The target is the excisionase from transposon Tn916 of Streptococcus agalactiae serotype V.

Target sequence: MKQTDIPIWERYTLTIEEASKYFRIGENKLRRLAEENKNANWLIMNGNRIQIKRKQFEKIIDTLDAI

Starting antibody Fv, numbered sequentially along each chain: VH: EVQLVQSGAEVKKPGASVKVSCKASGYTSERDIDHWVRQAPGQGLEWIGGIVAKETLRKYRQKFQGRVTMTADTSTSTVYMELSSLRSEDTAVYYCARSLYNSGNRRYPYNLQVWGQGTLVTVSS VL: DVQVTQSPSSLSASVGDRVTITCRSSQSHTSSYGRNRTSWYLHKPGKAPQLLIYEASNRYSGVPDRFSGSGSGTDFTLTISSLQPEDFATYYCMQVDDGVRTFGQGTKVEIK

All structures and binding effects described here come from computation, not measurement.

## Variant 1

With heavy L57F, heavy R58I and light G99Y, predicted binding is weaker. In the starting design, heavy L57 packs against target L64 and I67, heavy R58 makes a backbone hydrogen bond to target N37, and light G99 grazes target A66 and I67. The variant has no reliable pose, so contacts cannot explain the loss.

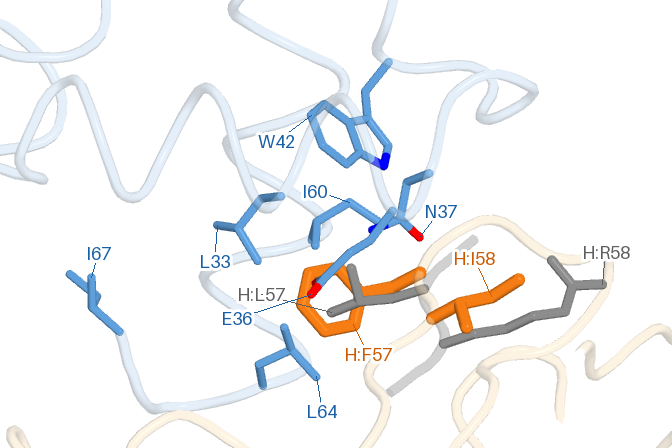
Heavy L57F and R58I near target N37 and L64, with old side chains gray, new ones orange and target residues blue. Dashes in these pictures mark polar contacts in a single prediction; the text goes by what most predictions agree on, which may be fewer bonds.

## Variant 2

Heavy T56Q with L57F leaves computed binding about level. In CDR-H2, the glutamine adds contacts with target A40 and N41, and the phenylalanine with target L33, W42 and I60. However, the pose shifts and light D98 loses its salt bridge to target R32, possibly offsetting these gains.

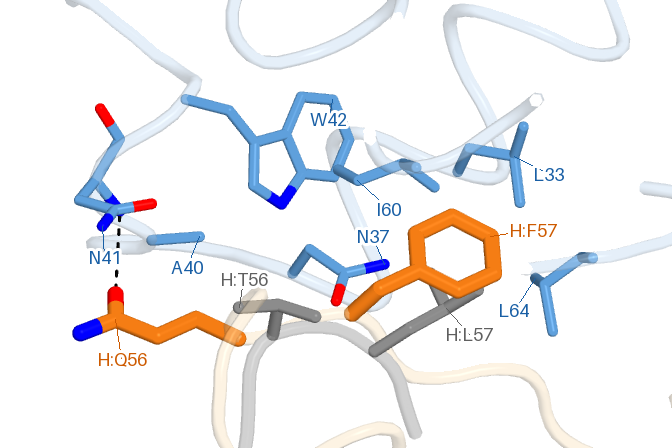
Heavy T56Q and L57F beside target L33, N41 and W42.

## Variant 3

Heavy L57F with Y108P underperforms in silico. The original CDR-H3 tyrosine hydrogen-bonds to target D62 and rests against D65, but the new complex is too uncertain to interpret. The starting sequence remains the working design.

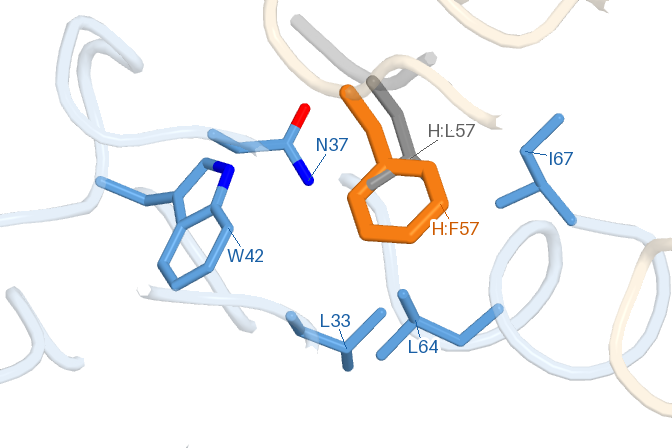
Heavy L57F among target L33, W42 and L64.

## Variant 4

Heavy E55L, T56Q and Y108P come out slightly ahead in the prediction, and all enter the working design. Heavy E55 has no stable contact, whereas leucine lies against target I60 and makes a backbone hydrogen bond to W42. The glutamine again reaches target A40 and N41, while the proline only brushes target A66. The CDR-H2 gains plausibly outweigh the lost tyrosine contacts, though no substitution is isolated.

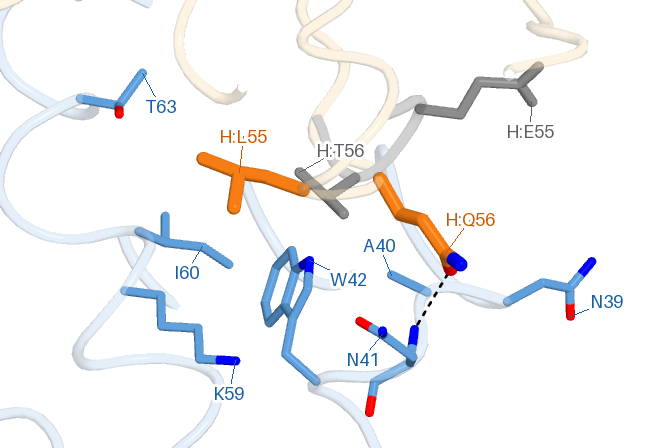
Heavy E55L and T56Q with target N41, W42 and I60.

## Variant 5

Heavy R58I alone is expected to hurt slightly. Its hydrogen bond to target N37 uses the backbone and survives. The cost may lie elsewhere: heavy R31 trades a salt bridge with target D62 for a hydrogen bond to the target K59 backbone.

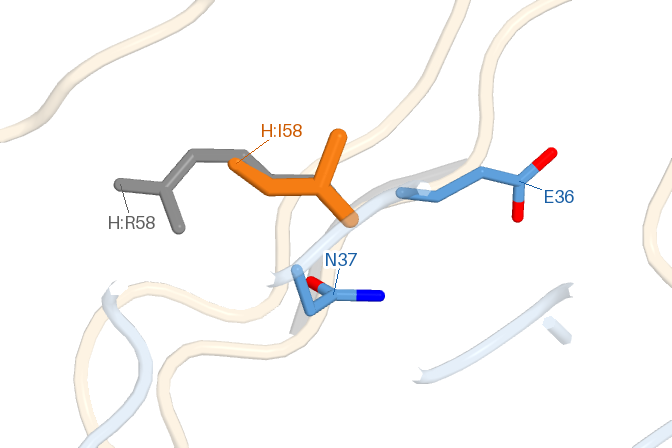
Heavy R58I beside target E36 and N37.

## Variant 6

Heavy R31K, heavy Q56M and light S32N make little predicted difference. Methionine lacks the amide that bonds to target N41 and only skims that region. The lysine has a backbone hydrogen bond to target T63 in place of the D62 salt bridge, and light N32 has no lasting contact. New packing, including heavy E30 against target K59, may compensate.

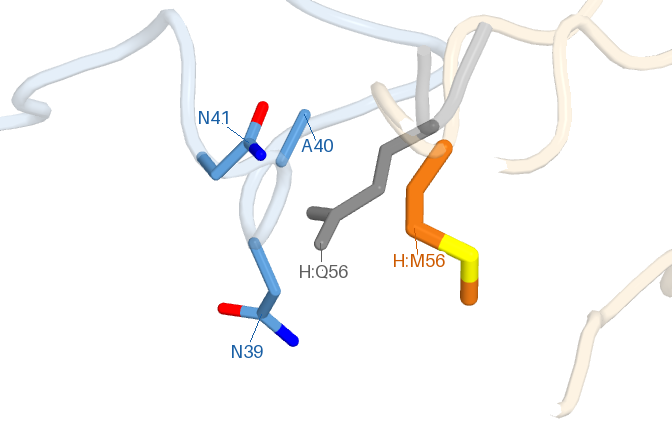
Heavy Q56M near target N39, A40 and N41.

## Variant 7

Computed binding goes down with heavy K54E, heavy R58I and light R101Y. Beforehand, light R101 hydrogen-bonds to the backbone of target A66, while heavy K54 has no regular partner. Losing that bond could matter, but without a trustworthy pose the cause stays open.

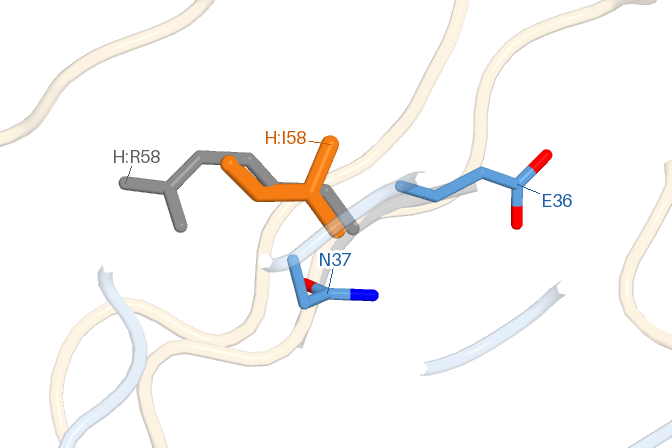
Heavy R58I with target E36 and N37.

## Variant 8

Heavy R31K with L57F outperforms the working design in silico and replaces it. The leucine already touches target I60, L64 and I67; the larger aromatic ring also covers L33 and W42, which seems to suit this hydrophobic patch. The lysine packs against target T63, giving up arginine's salt bridge to D62. Since heavy L57F brings no gain in earlier combinations, any benefit appears to depend on context.

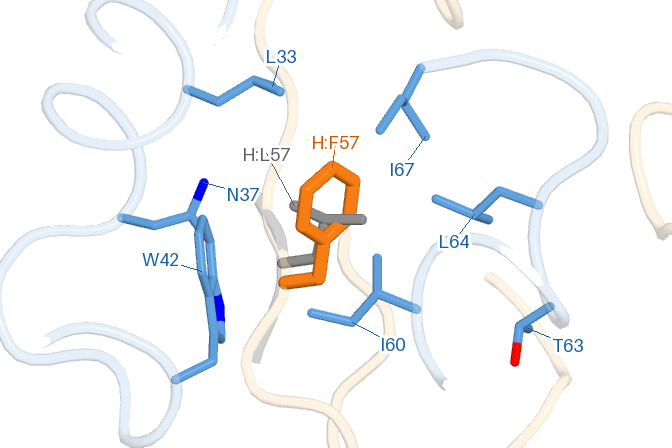
Heavy L57F among target L33, W42, I60 and L64.

## Variant 9

Predicted binding holds steady with heavy K59M and light S31Y. Methionine preserves the packing against target L33 but cannot supply lysine's hydrogen bond to the target I67 backbone, suggesting that bond is dispensable. Neither residue at light 31 engages the target consistently.

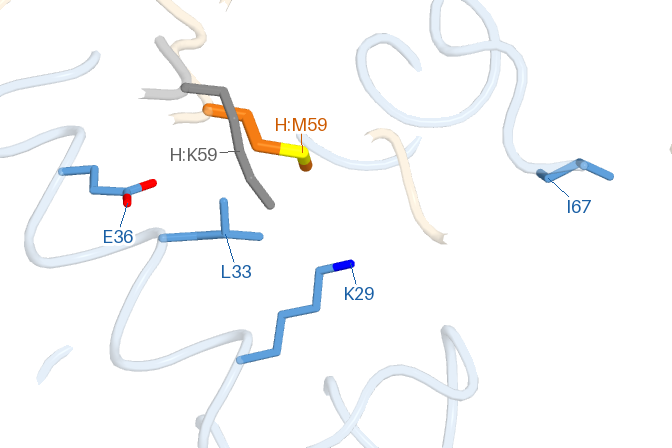
Heavy K59M near target L33 and I67.

## Variant 10

The reversion heavy Q56T is computed to be roughly neutral. Threonine retains contact with target A40 and the backbone hydrogen bond to W42, so glutamine's extra reach to target N41 apparently adds little.

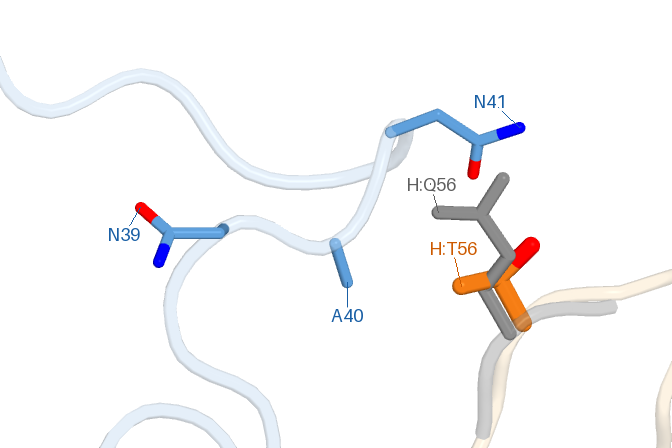
Heavy Q56T beside target A40 and N41.

## Variant 11

Heavy E30D, heavy F57L and light G99L come out far behind in the prediction. Heavy L57 loses the ring's contacts with target I60 and I67, heavy D30 loses a glancing contact with target K59, and light L99 settles against target I67. Poorer filling of the hydrophobic patch is a plausible cause, but the substitutions cannot be separated.

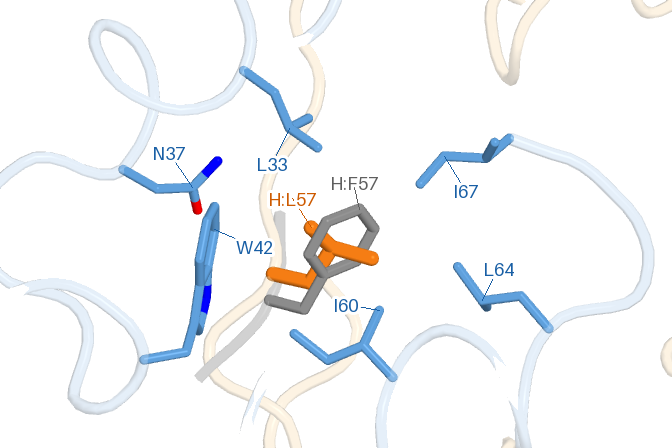
Heavy F57L among target W42, I60 and I67.

## Variant 12

With light G99Y alone, predicted binding is stronger, and the substitution joins the working design. Where glycine scarcely meets target A66 and I67, this CDR-L3 tyrosine packs against L64 and makes a backbone hydrogen bond to D65. The pose shifts, and heavy K31 gains a salt bridge to target D62. Both added packing and repositioning probably contribute. Variant 1 shows how a combination can hide such a gain.

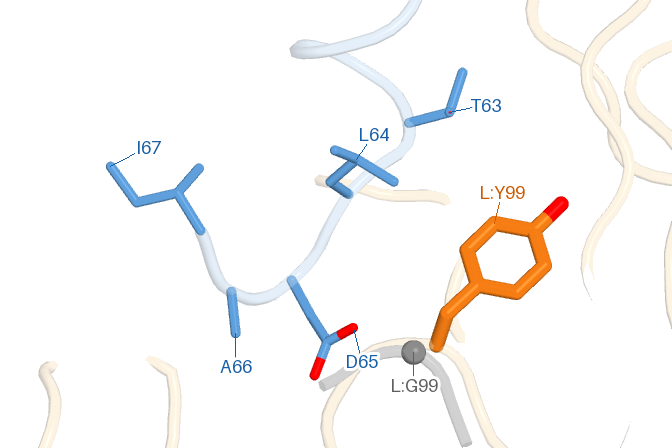
Light G99Y with target L64, D65 and A66.

## Variant 13

On this background, heavy R58I leaves predicted binding essentially unchanged. The backbone bond to target N37 persists, consistent with a minor role for the side chain. The working design keeps arginine.

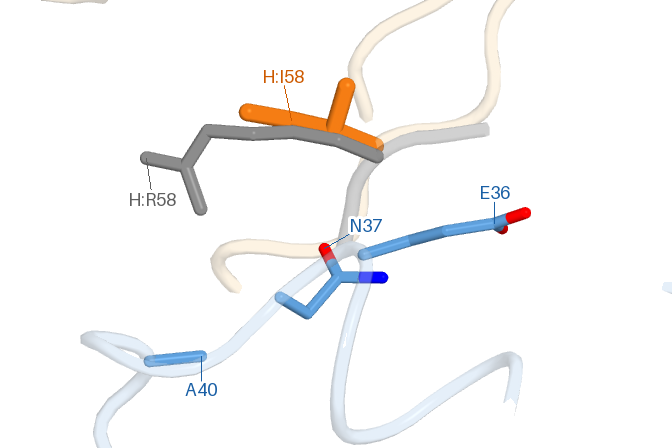
Heavy R58I near target E36, N37 and A40.

## Variant 14

Pairing heavy R58I with light R101Y sends computed binding sharply down. Heavy R58I alone is neutral here, which points to the light substitution. Neither residue at light 101 holds a steady target contact, so the effect looks indirect: the pose moves, and heavy E30 and K31 lose their salt bridges to target K59 and D62.

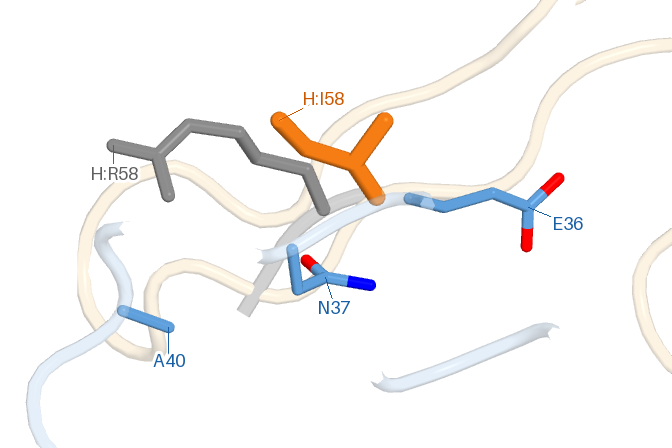
Heavy R58I beside target N37 and A40.

## Variant 15

Heavy R58I with N111Y is expected to hurt. The bond to target N37 remains, and heavy 111 has no stable target partner before or after. Heavy Y110 and light R37 both lose hold of target D65, so the bulkier tyrosine may disturb nearby loops.

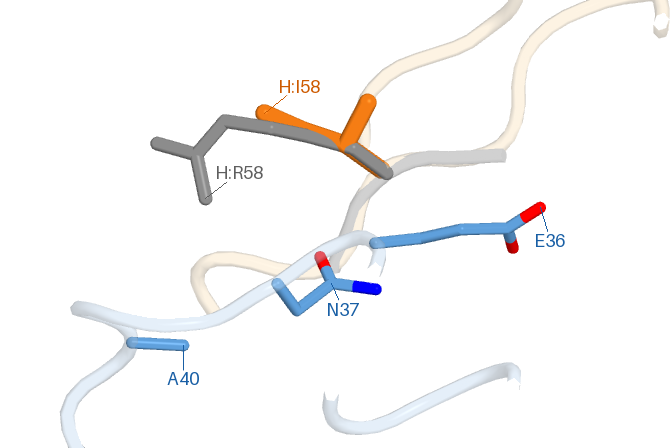
Heavy R58I with target E36, N37 and A40.

## Variant 16

Heavy R58I, light T30S and light N58K roughly tie with the working design in silico. The backbone bond to target N37 is intact, and neither light position makes a persistent contact in either form.

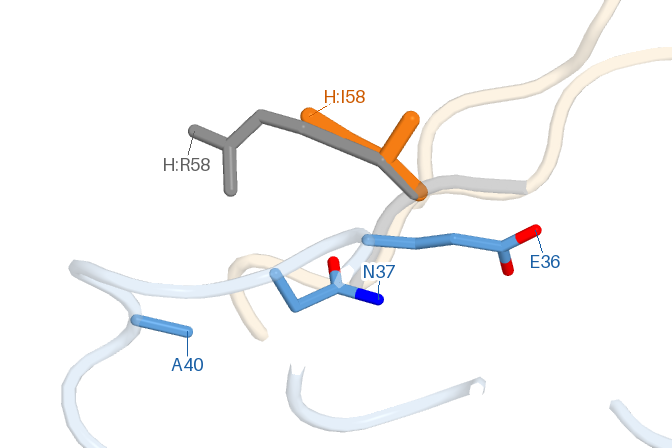
Heavy R58I alongside target E36 and N37.

## Variant 17

Predicted binding is much weaker with heavy E30W and R106K. Tryptophan lies against target T63 but cannot replace glutamate's salt bridge to target K59. Heavy K106 loses arginine's faint contact with target D62, and heavy K31 also lets go of that aspartate. Disrupted charge pairing along this helix is a likely explanation.

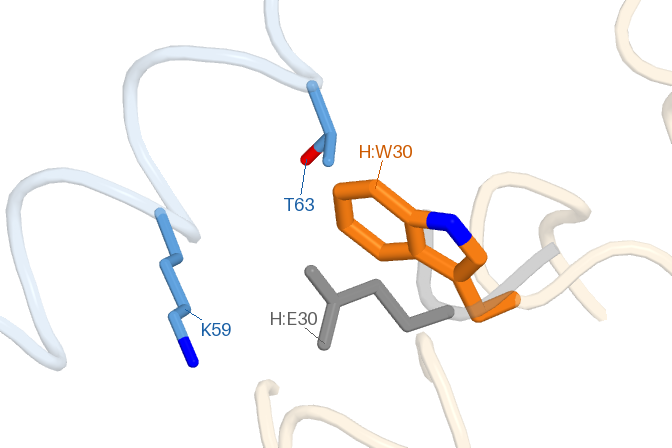
Heavy E30W near target K59 and T63.

## Variant 18

Light T30S by itself comes out behind in the prediction. Neither side chain steadily touches the target, and light Y33 replaces light R37 in bonding to the target D65 backbone. The contacts offer no clear explanation, especially as variant 16 tolerates this substitution.

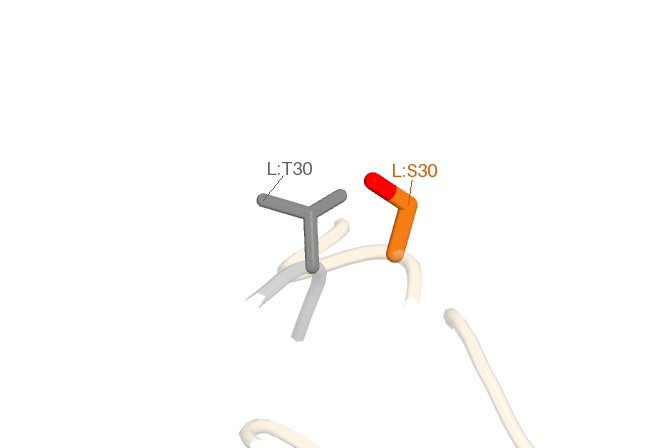
Light T30S, with no target residue close enough to draw.

## Variant 19

Heavy K31G, heavy Q56T and light D98E underperform by a wide margin in silico. Glycine forfeits the salt bridge to target D62. Light E98 still pairs with target K29 but loses the backbone bond to D65 and packing against A66. Heavy T56 bonds to target N41 and W42 and is neutral in variant 10, so suspicion falls on the other substitutions.

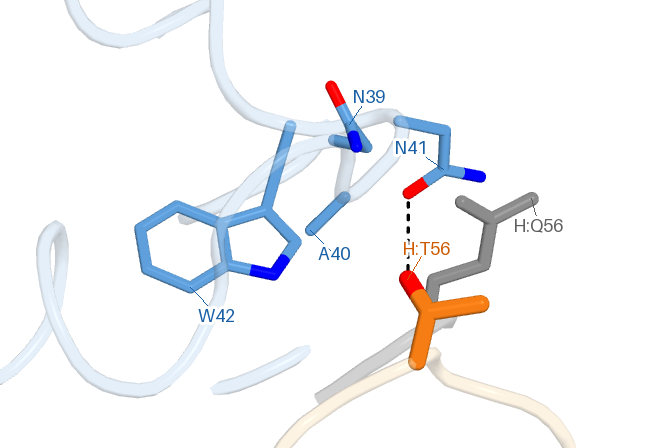
Heavy Q56T beside target A40, N41 and W42.

## What this target wants

The best design is variant 12, carrying heavy R31K, E55L, T56Q, L57F and Y108P with light G99Y. Its modelled interface is confident, and its predicted binding is far stronger than at the start.

Final sequence: VH: EVQLVQSGAEVKKPGASVKVSCKASGYTSEKDIDHWVRQAPGQGLEWIGGIVAKLQFRKYRQKFQGRVTMTADTSTSTVYMELSSLRSEDTAVYYCARSLYNSGNRRPPYNLQVWGQGTLVTVSS VL: DVQVTQSPSSLSASVGDRVTITCRSSQSHTSSYGRNRTSWYLHKPGKAPQLLIYEASNRYSGVPDRFSGSGSGTDFTLTISSLQPEDFATYYCMQVDDYVRTFGQGTKVEIK

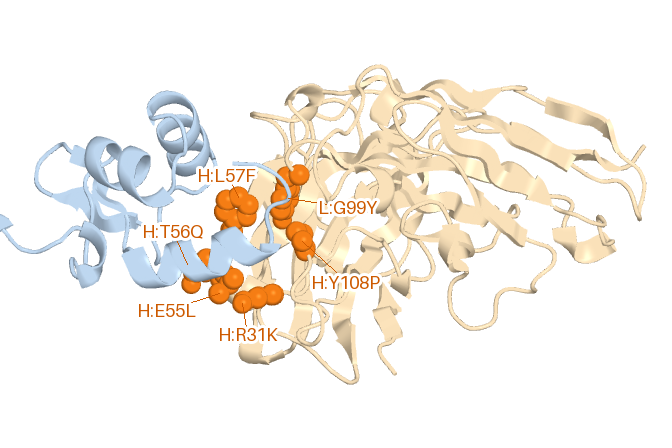
The final complex, with the target pale blue, the binder pale orange and side chains changed from the start as orange spheres.

The predictions favor substantial hydrophobic side chains over target L33, W42, I60 and L64: leucine at heavy 55, phenylalanine at heavy 57 and tyrosine at light 99. Only the tyrosine's benefit is shown in isolation.

Around that patch, they favor complementary charges: an acid at heavy 30 for target K59, a base at heavy 31 for target D62, and aspartate at light 98 for target K29. Heavy P108, heavy Y110 and light R37 gather around target D65. Heavy 56 and 58 make backbone bonds and are more tolerant of side-chain changes.

The predictions disfavor combinations that remove the charges at heavy 30 or 31, shrink heavy 57 or lengthen light 98. They also argue against tyrosine at light 101 or heavy 111, where a residue with no steady target contact may still unsettle the interface.